An exposed tyrosine, held in a loop between a glycine and an isoleucine, is the most distinctive feature of the site studied here. It belongs to translation initiation factor 1A from the TACK group of archaea, a protein that helps the ribosome begin translation.

Target sequence: MSKRKEDREEVERSLDAEMEELLPADELEIFGRVLEPLGKGHFRVECIDNLIRICRVRGKLRGRRAWIKRGDIVLISLWPFQRTKGDIVVRYDRQQVEWLIEKGYIPRDWATLEEG

The tyrosine is Y105, and the loop around it runs from G104 to P107. Beside it lies a second loop, L23 to E27, which begins greasy and ends acidic. Strands carrying F31, R44, E46 and the stretch from I48 to I52 complete the surface. The site therefore mixes nonpolar patches with charges of both signs and with exposed backbone that can hydrogen-bond.

The binder is an antibody Fv, a heavy-chain and a light-chain variable domain, each numbered sequentially from its first residue.

Starting design, heavy chain then light chain: VH: EVQLQESGPSLVKPSQTLSLTCSVTGDFLYFQYWSWIRKFPGNKLEYMGYIYYSGSTNYHPSLKSRISITRDTSKNQHYLQLSSVTTEDTATYYCANLSYGYWGEGTLVTVSA VL: DIVLTQSPATLSVTPGDSVSLSCRASQSVDINLHWYQQKSHESPRLLIKYASTLVSGIPSRFSGSGSGTDFTLSINSVETEDFGMYFCQQTNSDPYTFGGGTKLEIK

Folding the sequences together gives this model.
């Protein structure tokens, strides 16, 4: 029990450091939740600014394009002149999503989609 | 849970600047869009604009020459200023986070000589 | 600006009736259309987001449908607490806009 708690605390400190480079860098990066694949590397994404966007997977994504599925939490790089479009640049894993919710960065109810 | 509360003068004279504060309490929220909305007599709602976590703003075009939305992250507050008000600016003013569906209680501001 | 036209302006019903409220957009808003309820002396309350997604905690007698330009909010078996104003809102295009509202009142 004591060893398990120490391991969790070490993971949390490592996660804090990891997440610093995965958070929005500016107003052109926002959080999103994948609603459905649209084919050809495109996805319908609900974004934290209350806009659903058509987003494509960016080639330097942390994780593979094949890993993007309904319910994933992502970071979107917005297209400057096309309000309804963006590039997926990060996919957050379960531990990172829990971190984002705990910090209050995304709504808790965004996690319910992954249960369905 | 997050609570929003508007505060400021309830009466403003024509040509003056209307100034309101939105105080955010409860759970801490980062990377959020904080909106101002007003409801006119007759139940018409108008989206006035937002401020993003970074300080970037977006304003309704009809208000762009008169509106300013600013923030103080250390106080977890954001502010609405609307200059050169007229009686047509009389409304109930709300601050809101639309992603979470959180709205303040609203504050009636009357513009009258 | 995208104009949202709500109809009817007033809807008078008896508790237990089922009703539908219309919101029509002047151009497509895809599914970026949301429904709010506002009772007297209260703040707006989000009911439906993205045309058809019921918000957690909202009674299942509320539902939404539509996409593009034509949207409907339905209330199955109206209850006395449902009387008040209903607004649609679009977030597809800047500036975000609201409809003129439908007043749901007791007959």
């Amino acid at each position: 029990m004591s060893k398990r708690k120490e391991d969790r605390e070490e993971v949390e400190r490592s996660l804090d450091a990891e997440m610093e480079e995965l958070l929005p860098a500016d107003e052109l990066e926002i959080f999103g939740r994948v609603l459905e694949p649209l084919g050809k590397g495109h996805f319908r994404v609900e974004c934290i600014d209350n806009l659903i966007r058509i987003c494509r997977v960016r080639g330097k994504l942390r994780g593979r394009r094949a890993w993007i599925k309904r319910g994933d939490i992502v970071l979107i790089s917005l297209w400057p002149f096309q309000r309804t479009k963006g590039d997926i640049v990060v996919r957050y894993d379960r531990q990172q999503v829990e971190w984002l919710i705990e910090k209050g960065y995304i709504p808790r109810d965004w996690a319910t989609l992954e249960e369905g | 849970e997050v609570q929003l509360q508007e505060s400021g003068p309830s009466l403003v004279k024509p040509s003056q600047t209307l100034s309101l504060t939105c105080s955010v309490t409860g759970d801490f929220l980062y990377f959020q869009y904080w909106s101002w909305i007003r409801k006119f007599p007759g139940n018409k709602l108008e989206y006035m604009g937002y401020i993003y976590y970074s300080g970037s703003t977006n304003y309704h075009p009809s208000l762009k020459s008169r509106i300013s939305i600013t923030r103080d992250t250390s106080k977890n507050q954001h502010y609405l200023q609307l200059s050169s008000v007229t009686t047509e600016d009389t409304a109930t003013y709300y601050c809101a986070n639309l992603s979470y569906g959180y709205w303040g209680e609203g504050t009636l501001v009357t513009v009258s000589a | 600006d995208i104009v949202l036209t709500q109809s009817p302006a007033t809807l008078s019903v008896t508790p237990g009736d089922s009703v539908s409220l219309s919101c029509r957009a002047s151009q497509s808003v895809d599914i970026n259309l949301h429904w709010y309820q506002q009772k007297s002396h209260e703040s707006p309350r989000l009911l439906i987001k993205y045309a058809s997604t019921l918000v957690s905690g909202i009674p299942s007698r509320f539902s939404g449908s539509g996409s593009g330009t034509d949207f409907t909010l339905s209330i199955n078996s109206v209850e006395t607490e449902d009387f008040g104003m209903y607004f649609c809102q679009q977030t597809n295009s800047d500036p975000y806009t609201f409809g003129g509202g439908t007043k749901l009142e007791i007959k």

The heavy chain covers the two loops. F31 reaches the target's L23, P24, F31 and Y105, Y52 lies against E27, and Y100 sits by P107. The light chain covers the strands, where D30 pairs with the target's R44 and K49 with its D109. Every structure and every effect on binding described here is a computed estimate, and none has been tested by experiment.

The first mutant combines heavy-chain Y30->F, light-chain D30->L and light-chain S93->A. Mutant vs. the working design, in predicted binding: a tie. The working design stays as it is. Heavy-chain Y30 touches the target's Y105, and F30 does the same, so the hydroxyl is probably dispensable there. Light-chain D30 gives up its salt bridge with R44, while L30 rests on T84 instead. Light-chain position 93 has only a marginal contact with R83 either way.

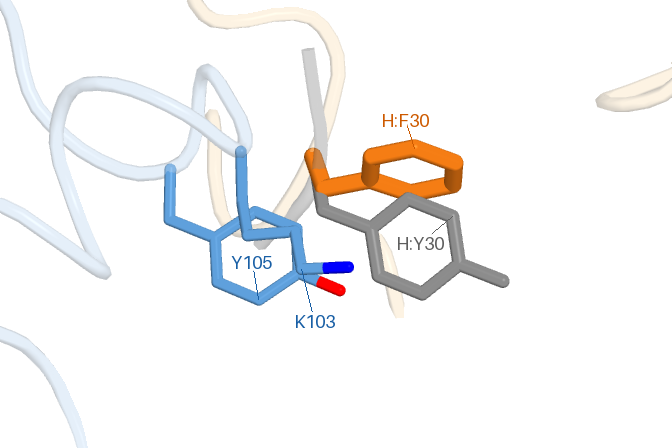
Heavy-chain Y30->F near the target's K103 and Y105, with the old side chain in gray, the new one in orange and the target's residues in blue. Only one of the repeated predictions is pictured each time, with dashes for its possible hydrogen bonds; the text follows the consensus of the predictions, so the two can differ.

The next mutant carries heavy-chain F28->Y, Y30->H and Y100->W. Engineered into the working design, the three mutations preserve predicted binding, and the design is not replaced. Y100 hydrogen-bonds to the backbone of the target's G104 and I106 and packs against P107. W100 loses those hydrogen bonds but covers both I106 and P107, and its larger aromatic surface may make up the difference. H30 still meets Y105, and position 28 stays at the margin.

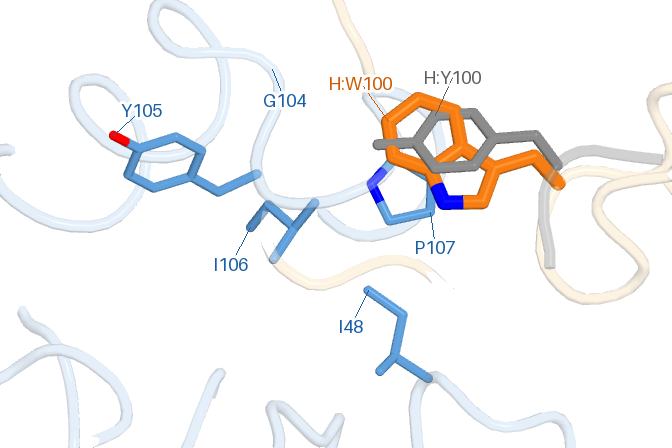
Heavy-chain Y100->W beside the target's I48, G104, Y105, I106 and P107.

Now take heavy-chain Y52->F with light-chain Y96->A. There is reason to expect that this pair makes binding to the target neither stronger nor weaker, so the working design stands. F52 keeps its place against E27 but loses the hydrogen bond to the backbone of E29. A96 loses hydrogen bonds to R83 and to the backbone of D49. Light-chain Y50 gains one to N50, which may repay part of the cost.

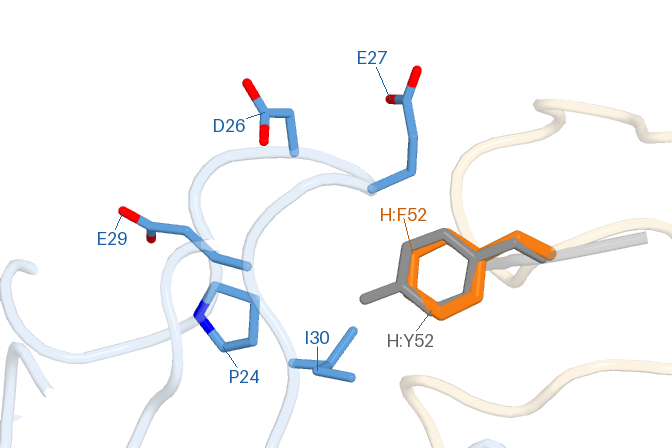
Heavy-chain Y52->F by the target's P24, D26, E27, E29 and I30.

Consider heavy-chain L29->A, a single mutation, which is predicted to leave binding alone. The working design is unchanged. L29 packs against the target's G104, and the smaller A29 makes no lasting contact. Heavy-chain Y30 also loses its packing on Y105. In exchange, heavy-chain Q32 now hydrogen-bonds to the backbone of G104, a polar contact that plausibly offsets the lost nonpolar ones.

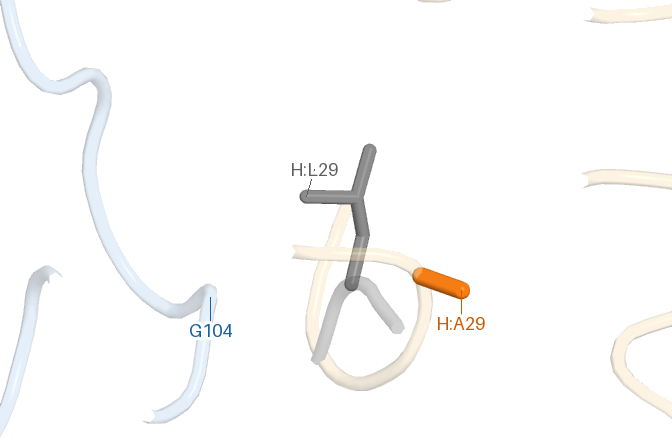
Heavy-chain L29->A at the target's G104.

The following mutant changes one residue in the second heavy-chain loop, S54->M. Versus the working design, it is probably the stronger binder, by a plain margin, and it becomes the new working design. S54 is small and only grazes E27. M54 is long and nonpolar, and it lies against P24, D26 and E27. The likely reason is the extra buried surface, since the side chain brings no charge to answer the acids.

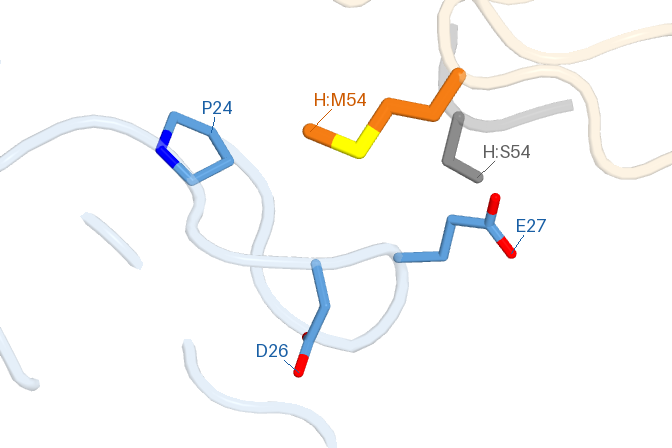
Heavy-chain S54->M beside the target's P24, D26 and E27.

Next come heavy-chain F31->Y, heavy-chain M54->S and light-chain N32->Y together. Mutant vs. the working design, in predicted binding: advantage to the working design, which is kept. Y31 holds the same neighbors as F31, namely P24, F31 and Y105 of the target. Light-chain Y32 keeps the hydrogen bond to the backbone of I52 and adds packing on L51 and I52. S54, however, gives up P24 and D26. The whole binder also shifts, and heavy-chain L29, Q32 and S99 each lose a contact. The loss of M54 is a plausible contributor, but the trio cannot be separated.

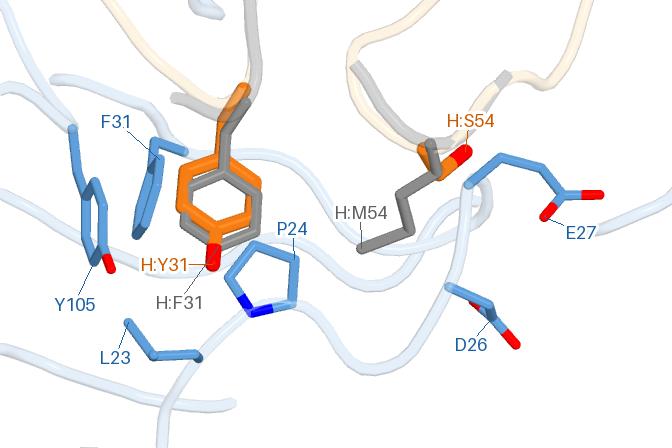
Heavy-chain F31->Y and M54->S around the target's L23, P24, D26, E27, F31 and Y105.

Light-chain N32->I is tried by itself. Engineered into the working design, the mutation loosens predicted binding, and it is not carried forward. N32 hydrogen-bonds to the backbone of the target's I52, which a nonpolar isoleucine side chain cannot do. That loss may matter, but the model gives no dependable placement for the mutant, so its new contacts cannot be read.

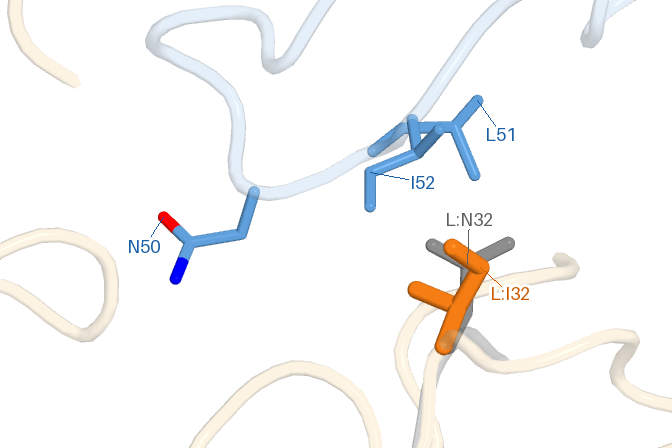
Light-chain N32->I, laid onto the earlier design's pose, near the target's N50, L51 and I52.

Light-chain Y96->L is also a single mutation. There is reason to expect that it makes binding to the target neither stronger nor weaker, and the working design remains. Y96 hydrogen-bonds to R83 and to the backbone of D49, whereas L96 only brushes N50 and L51. Light-chain I31, N32 and T91 lose contacts too, while heavy-chain Y33 gains packing on I30. The contacts alone do not explain why so much loss costs so little.

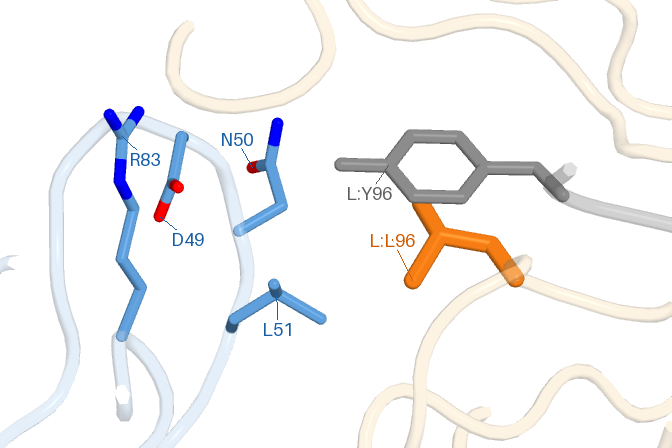
Light-chain Y96->L near the target's D49, N50, L51 and R83.

Consider heavy-chain F28->W and S99->N with light-chain Y50->F, which together are predicted to leave binding alone. Nothing is carried forward. W28 finds P107, where F28 had only glancing contacts with K103 and G104. N99 keeps its hydrogen bond to the backbone of I48 but loses those to N50. F50 keeps E46, N50 and I52 and adds L51, so its ring probably matters more than the hydroxyl.

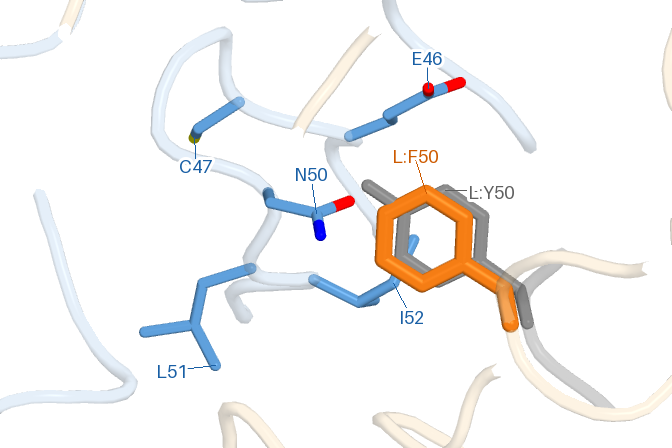
Light-chain Y50->F among the target's E46, C47, N50, L51 and I52.

Heavy-chain Y100->W returns, this time alone. Versus the working design, the mutant is probably an equally good binder, and the design stays put. Y100 hydrogen-bonds to the backbone of I106 and packs on I106 and P107. W100 drops the hydrogen bond and lies against I48 and P107. Nearby, heavy-chain L29 and S99 and light-chain T91 each lose a contact, while light-chain Y50 gains L51. Aromatic packing again seems able to stand in for the polar contact.

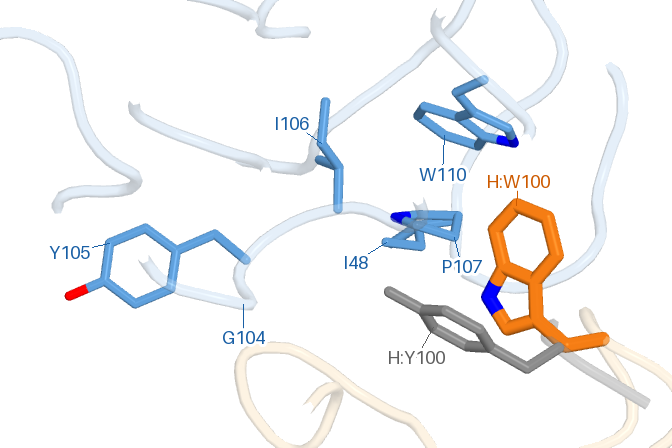
Heavy-chain Y100->W by the target's I48, G104, Y105, I106, P107 and W110.

The next mutant pairs heavy-chain L29->I with M54->S. Mutant vs. the working design, in predicted binding: a large advantage to the working design, which is retained. In that design L29 packs on G104, and M54 covers P24, D26 and E27. The mutant has no reliable modelled pose, so its contacts cannot be compared. Losing the long nonpolar side chain at 54 may contribute, but the share due to I29 is unknown.

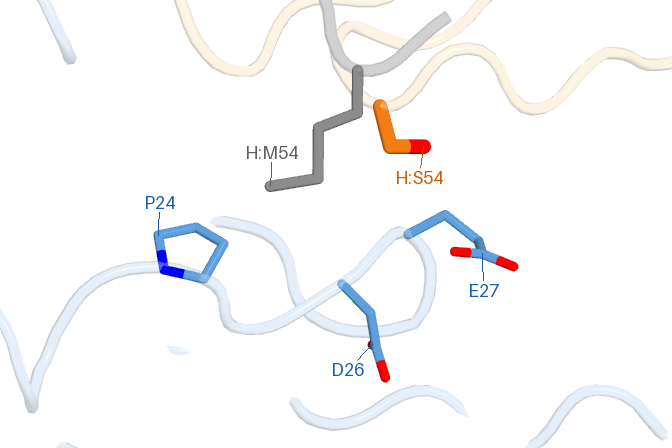
Heavy-chain M54->S near the target's P24, D26 and E27.

Heavy-chain S99->G is joined by light-chain Y96->W. Engineered into the working design, the pair preserves predicted binding, and neither mutation is adopted. G99 has no side chain, so the hydrogen bonds from S99's side chain to N50 and to the backbone of I48 disappear. W96 trades its predecessor's hydrogen bonds for packing on L51 and R83. That broad aromatic contact may balance the losses, which also include hydrogen bonds from heavy-chain Q32 and Y100.

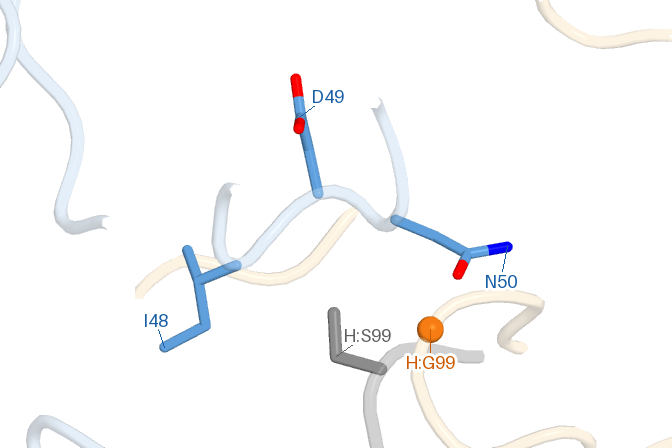
Heavy-chain S99->G at the target's I48, D49 and N50.

Three heavy-chain mutations follow: L29->A, M54->K and Y100->W. There is reason to expect that they make binding to the target weaker, and the working design stays. K54 hydrogen-bonds to the backbone of P24 but loses M54's packing on P24, D26 and E27. W100 now touches only I48, and A29 barely meets G104. The shrunken nonpolar contact is a likely cause, and a positive charge near two acids does not rescue the trio.

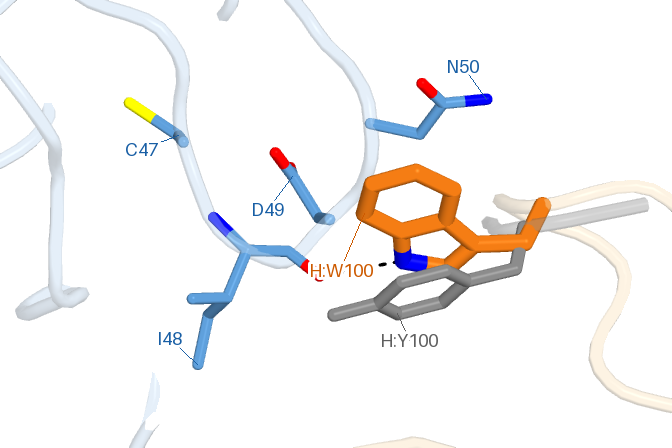
Heavy-chain Y100->W near the target's C47, I48, D49 and N50, with the old binder laid onto the new pose.

Consider heavy-chain Y33->Q, Y52->L and S56->Y, which together are predicted to worsen binding by a large margin. The working design is kept. There, Y33 packs on I48 and D49, Y52 packs on E27, and S56 hydrogen-bonds to E27. The mutant's pose is too uncertain to give contacts. Removing two aromatic rings at once is a plausible cause, though the mutations are not tested apart.

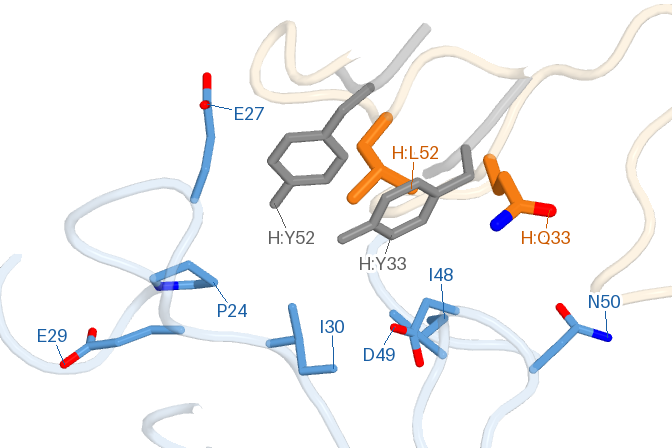
Heavy-chain Y33->Q and Y52->L, laid onto the earlier design's pose, near the target's P24, E27, E29, I30, I48, D49 and N50.

Another trio combines heavy-chain L29->A and Y100->F with light-chain I31->M. Versus the working design, this mutant is probably the stronger binder, by a large margin, and it becomes the new working design. F100 gives up a hydrogen bond to the backbone of I106 and packs on I48, P107 and W110. Heavy-chain F28 gains I106 and P107. Light-chain M31 moves from I52 to R44, while D30 loses its salt bridge there. Richer nonpolar contact around P107 may explain the gain, but no single mutation can claim it.

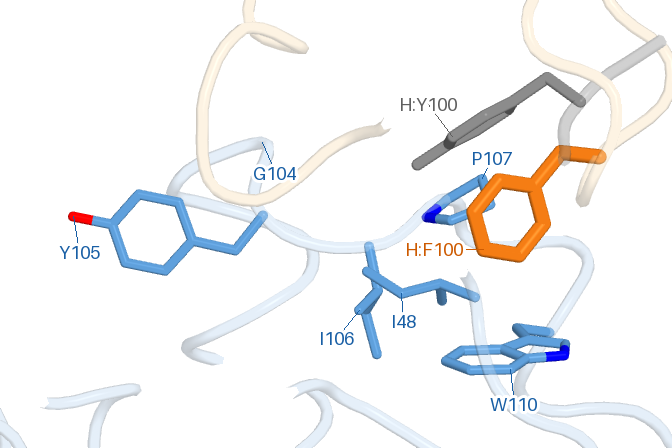
Heavy-chain Y100->F among the target's I48, G104, Y105, I106, P107 and W110.

Light-chain D94->P is made alone. Mutant vs. the working design, in predicted binding: advantage to the working design, which is not replaced. Neither D94 nor P94 holds a lasting contact with the target. The neighboring light-chain N92, however, loses its backbone hydrogen bond to R83. Proline restricts the backbone, so it may disturb this loop, even though heavy-chain Y33 gains packing on I30.

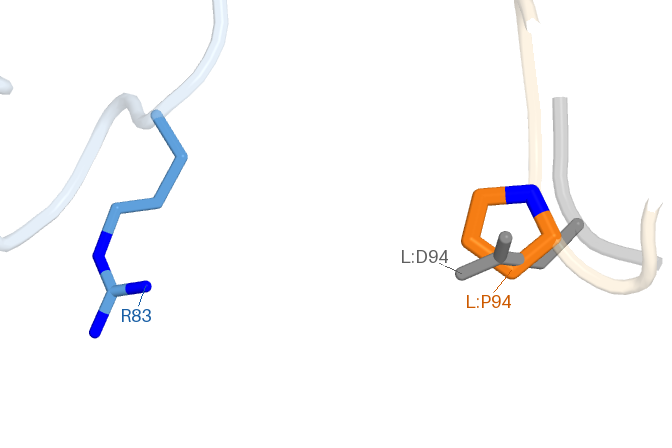
Light-chain D94->P near the target's R83.

Light-chain N32->I now comes together with light-chain Y96->L. Engineered into the working design, the two mutations tighten predicted binding by a plain margin, and both are carried forward. I32 loses the hydrogen bond to the backbone of I52 but still packs on that residue, nonpolar against nonpolar. L96 exchanges a hydrogen bond to the backbone of D49 for packing on N50. The binder shifts, and heavy-chain A29 now reaches G104 and Y105. N32->I alone fared worse in an earlier design, so its value seems to depend on its surroundings.

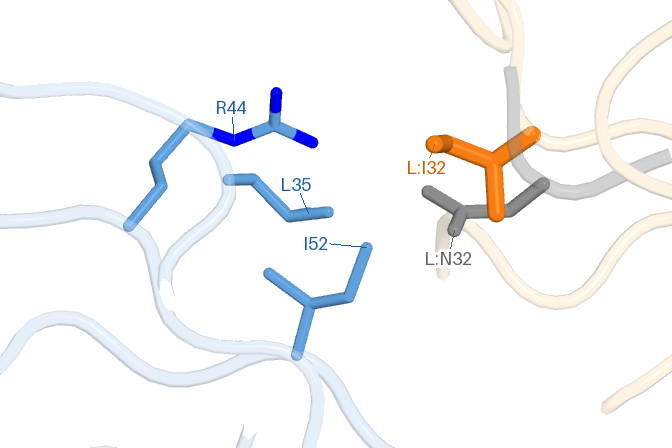
Light-chain N32->I near the target's L35, R44 and I52, with the old binder laid onto the new pose.

The next mutant has one mutation, light-chain N92->Y. There is reason to expect that it makes binding to the target neither stronger nor weaker, so the working design stands. N92 hydrogen-bonds to R44, while Y92 only skims R44 and I52. Light-chain K49 swaps its salt bridge with D109 for one with E46, and Y50 gains packing on L35. These exchanges may roughly cancel.

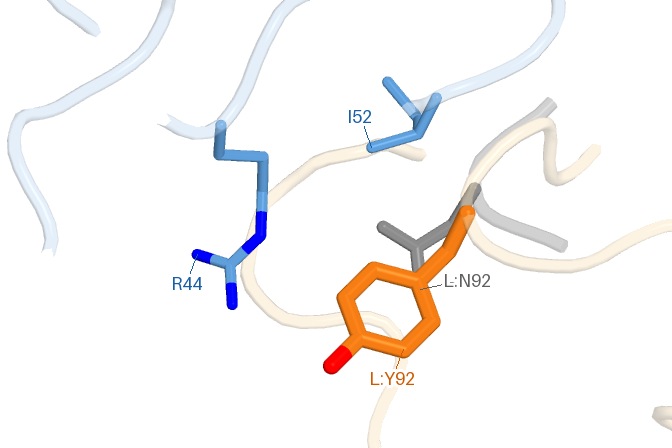
Light-chain N92->Y at the target's R44 and I52.

The best design overall is therefore the one that gained light-chain I32 and L96. It differs from the start by heavy-chain L29->A, S54->M and Y100->F and light-chain I31->M, N32->I and Y96->L, and its predicted binding is far better than the starting design's.

Final design, heavy chain then light chain: VH: EVQLQESGPSLVKPSQTLSLTCSVTGDFAYFQYWSWIRKFPGNKLEYMGYIYYMGSTNYHPSLKSRISITRDTSKNQHYLQLSSVTTEDTATYYCANLSFGYWGEGTLVTVSA VL: DIVLTQSPATLSVTPGDSVSLSCRASQSVDMILHWYQQKSHESPRLLIKYASTLVSGIPSRFSGSGSGTDFTLSINSVETEDFGMYFCQQTNSDPLTFGGGTKLEIK

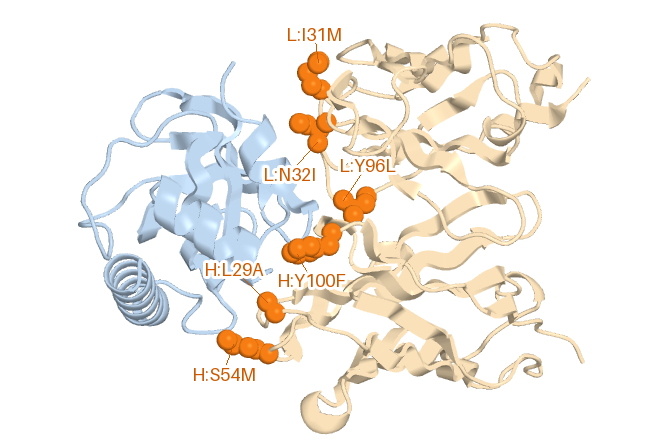
The whole final complex, with the target in pale blue, the binder in pale orange and the side chains that differ from the start as orange spheres.

What does this target want from a binder? The predictions favor a heavy chain that lays nonpolar and aromatic side chains over the two loops. Position 54 is the clearest case: methionine, tested alone, improves on serine beside P24, D26 and E27. Mutants that replace it with serine or lysine fare worse, though always with other changes. At position 100 an aromatic side chain suits the G104 to P107 loop. Tryptophan alone matches tyrosine, and phenylalanine belongs to a much stronger trio. Position 29 tolerates alanine. F31, Y33 and Y52 are best left aromatic: Y52 can lose its hydroxyl, but replacing Y33 and Y52 together, along with S56, is heavily penalized.

On the light chain, the strands accept more variety. Position 96 takes alanine, leucine or tryptophan without a predicted loss in the mutants tried. Position 32 depends on context, since isoleucine hurts in one design and helps, alongside L96, in another. A positive charge at 49 finds acidic partners in D109 or E46, and D30 can pair with R44, although that salt bridge does not appear essential. The predictions advise against proline at light-chain 94, against giving up the nonpolar reach of heavy-chain M54, and against judging a mutation by its count of hydrogen bonds alone.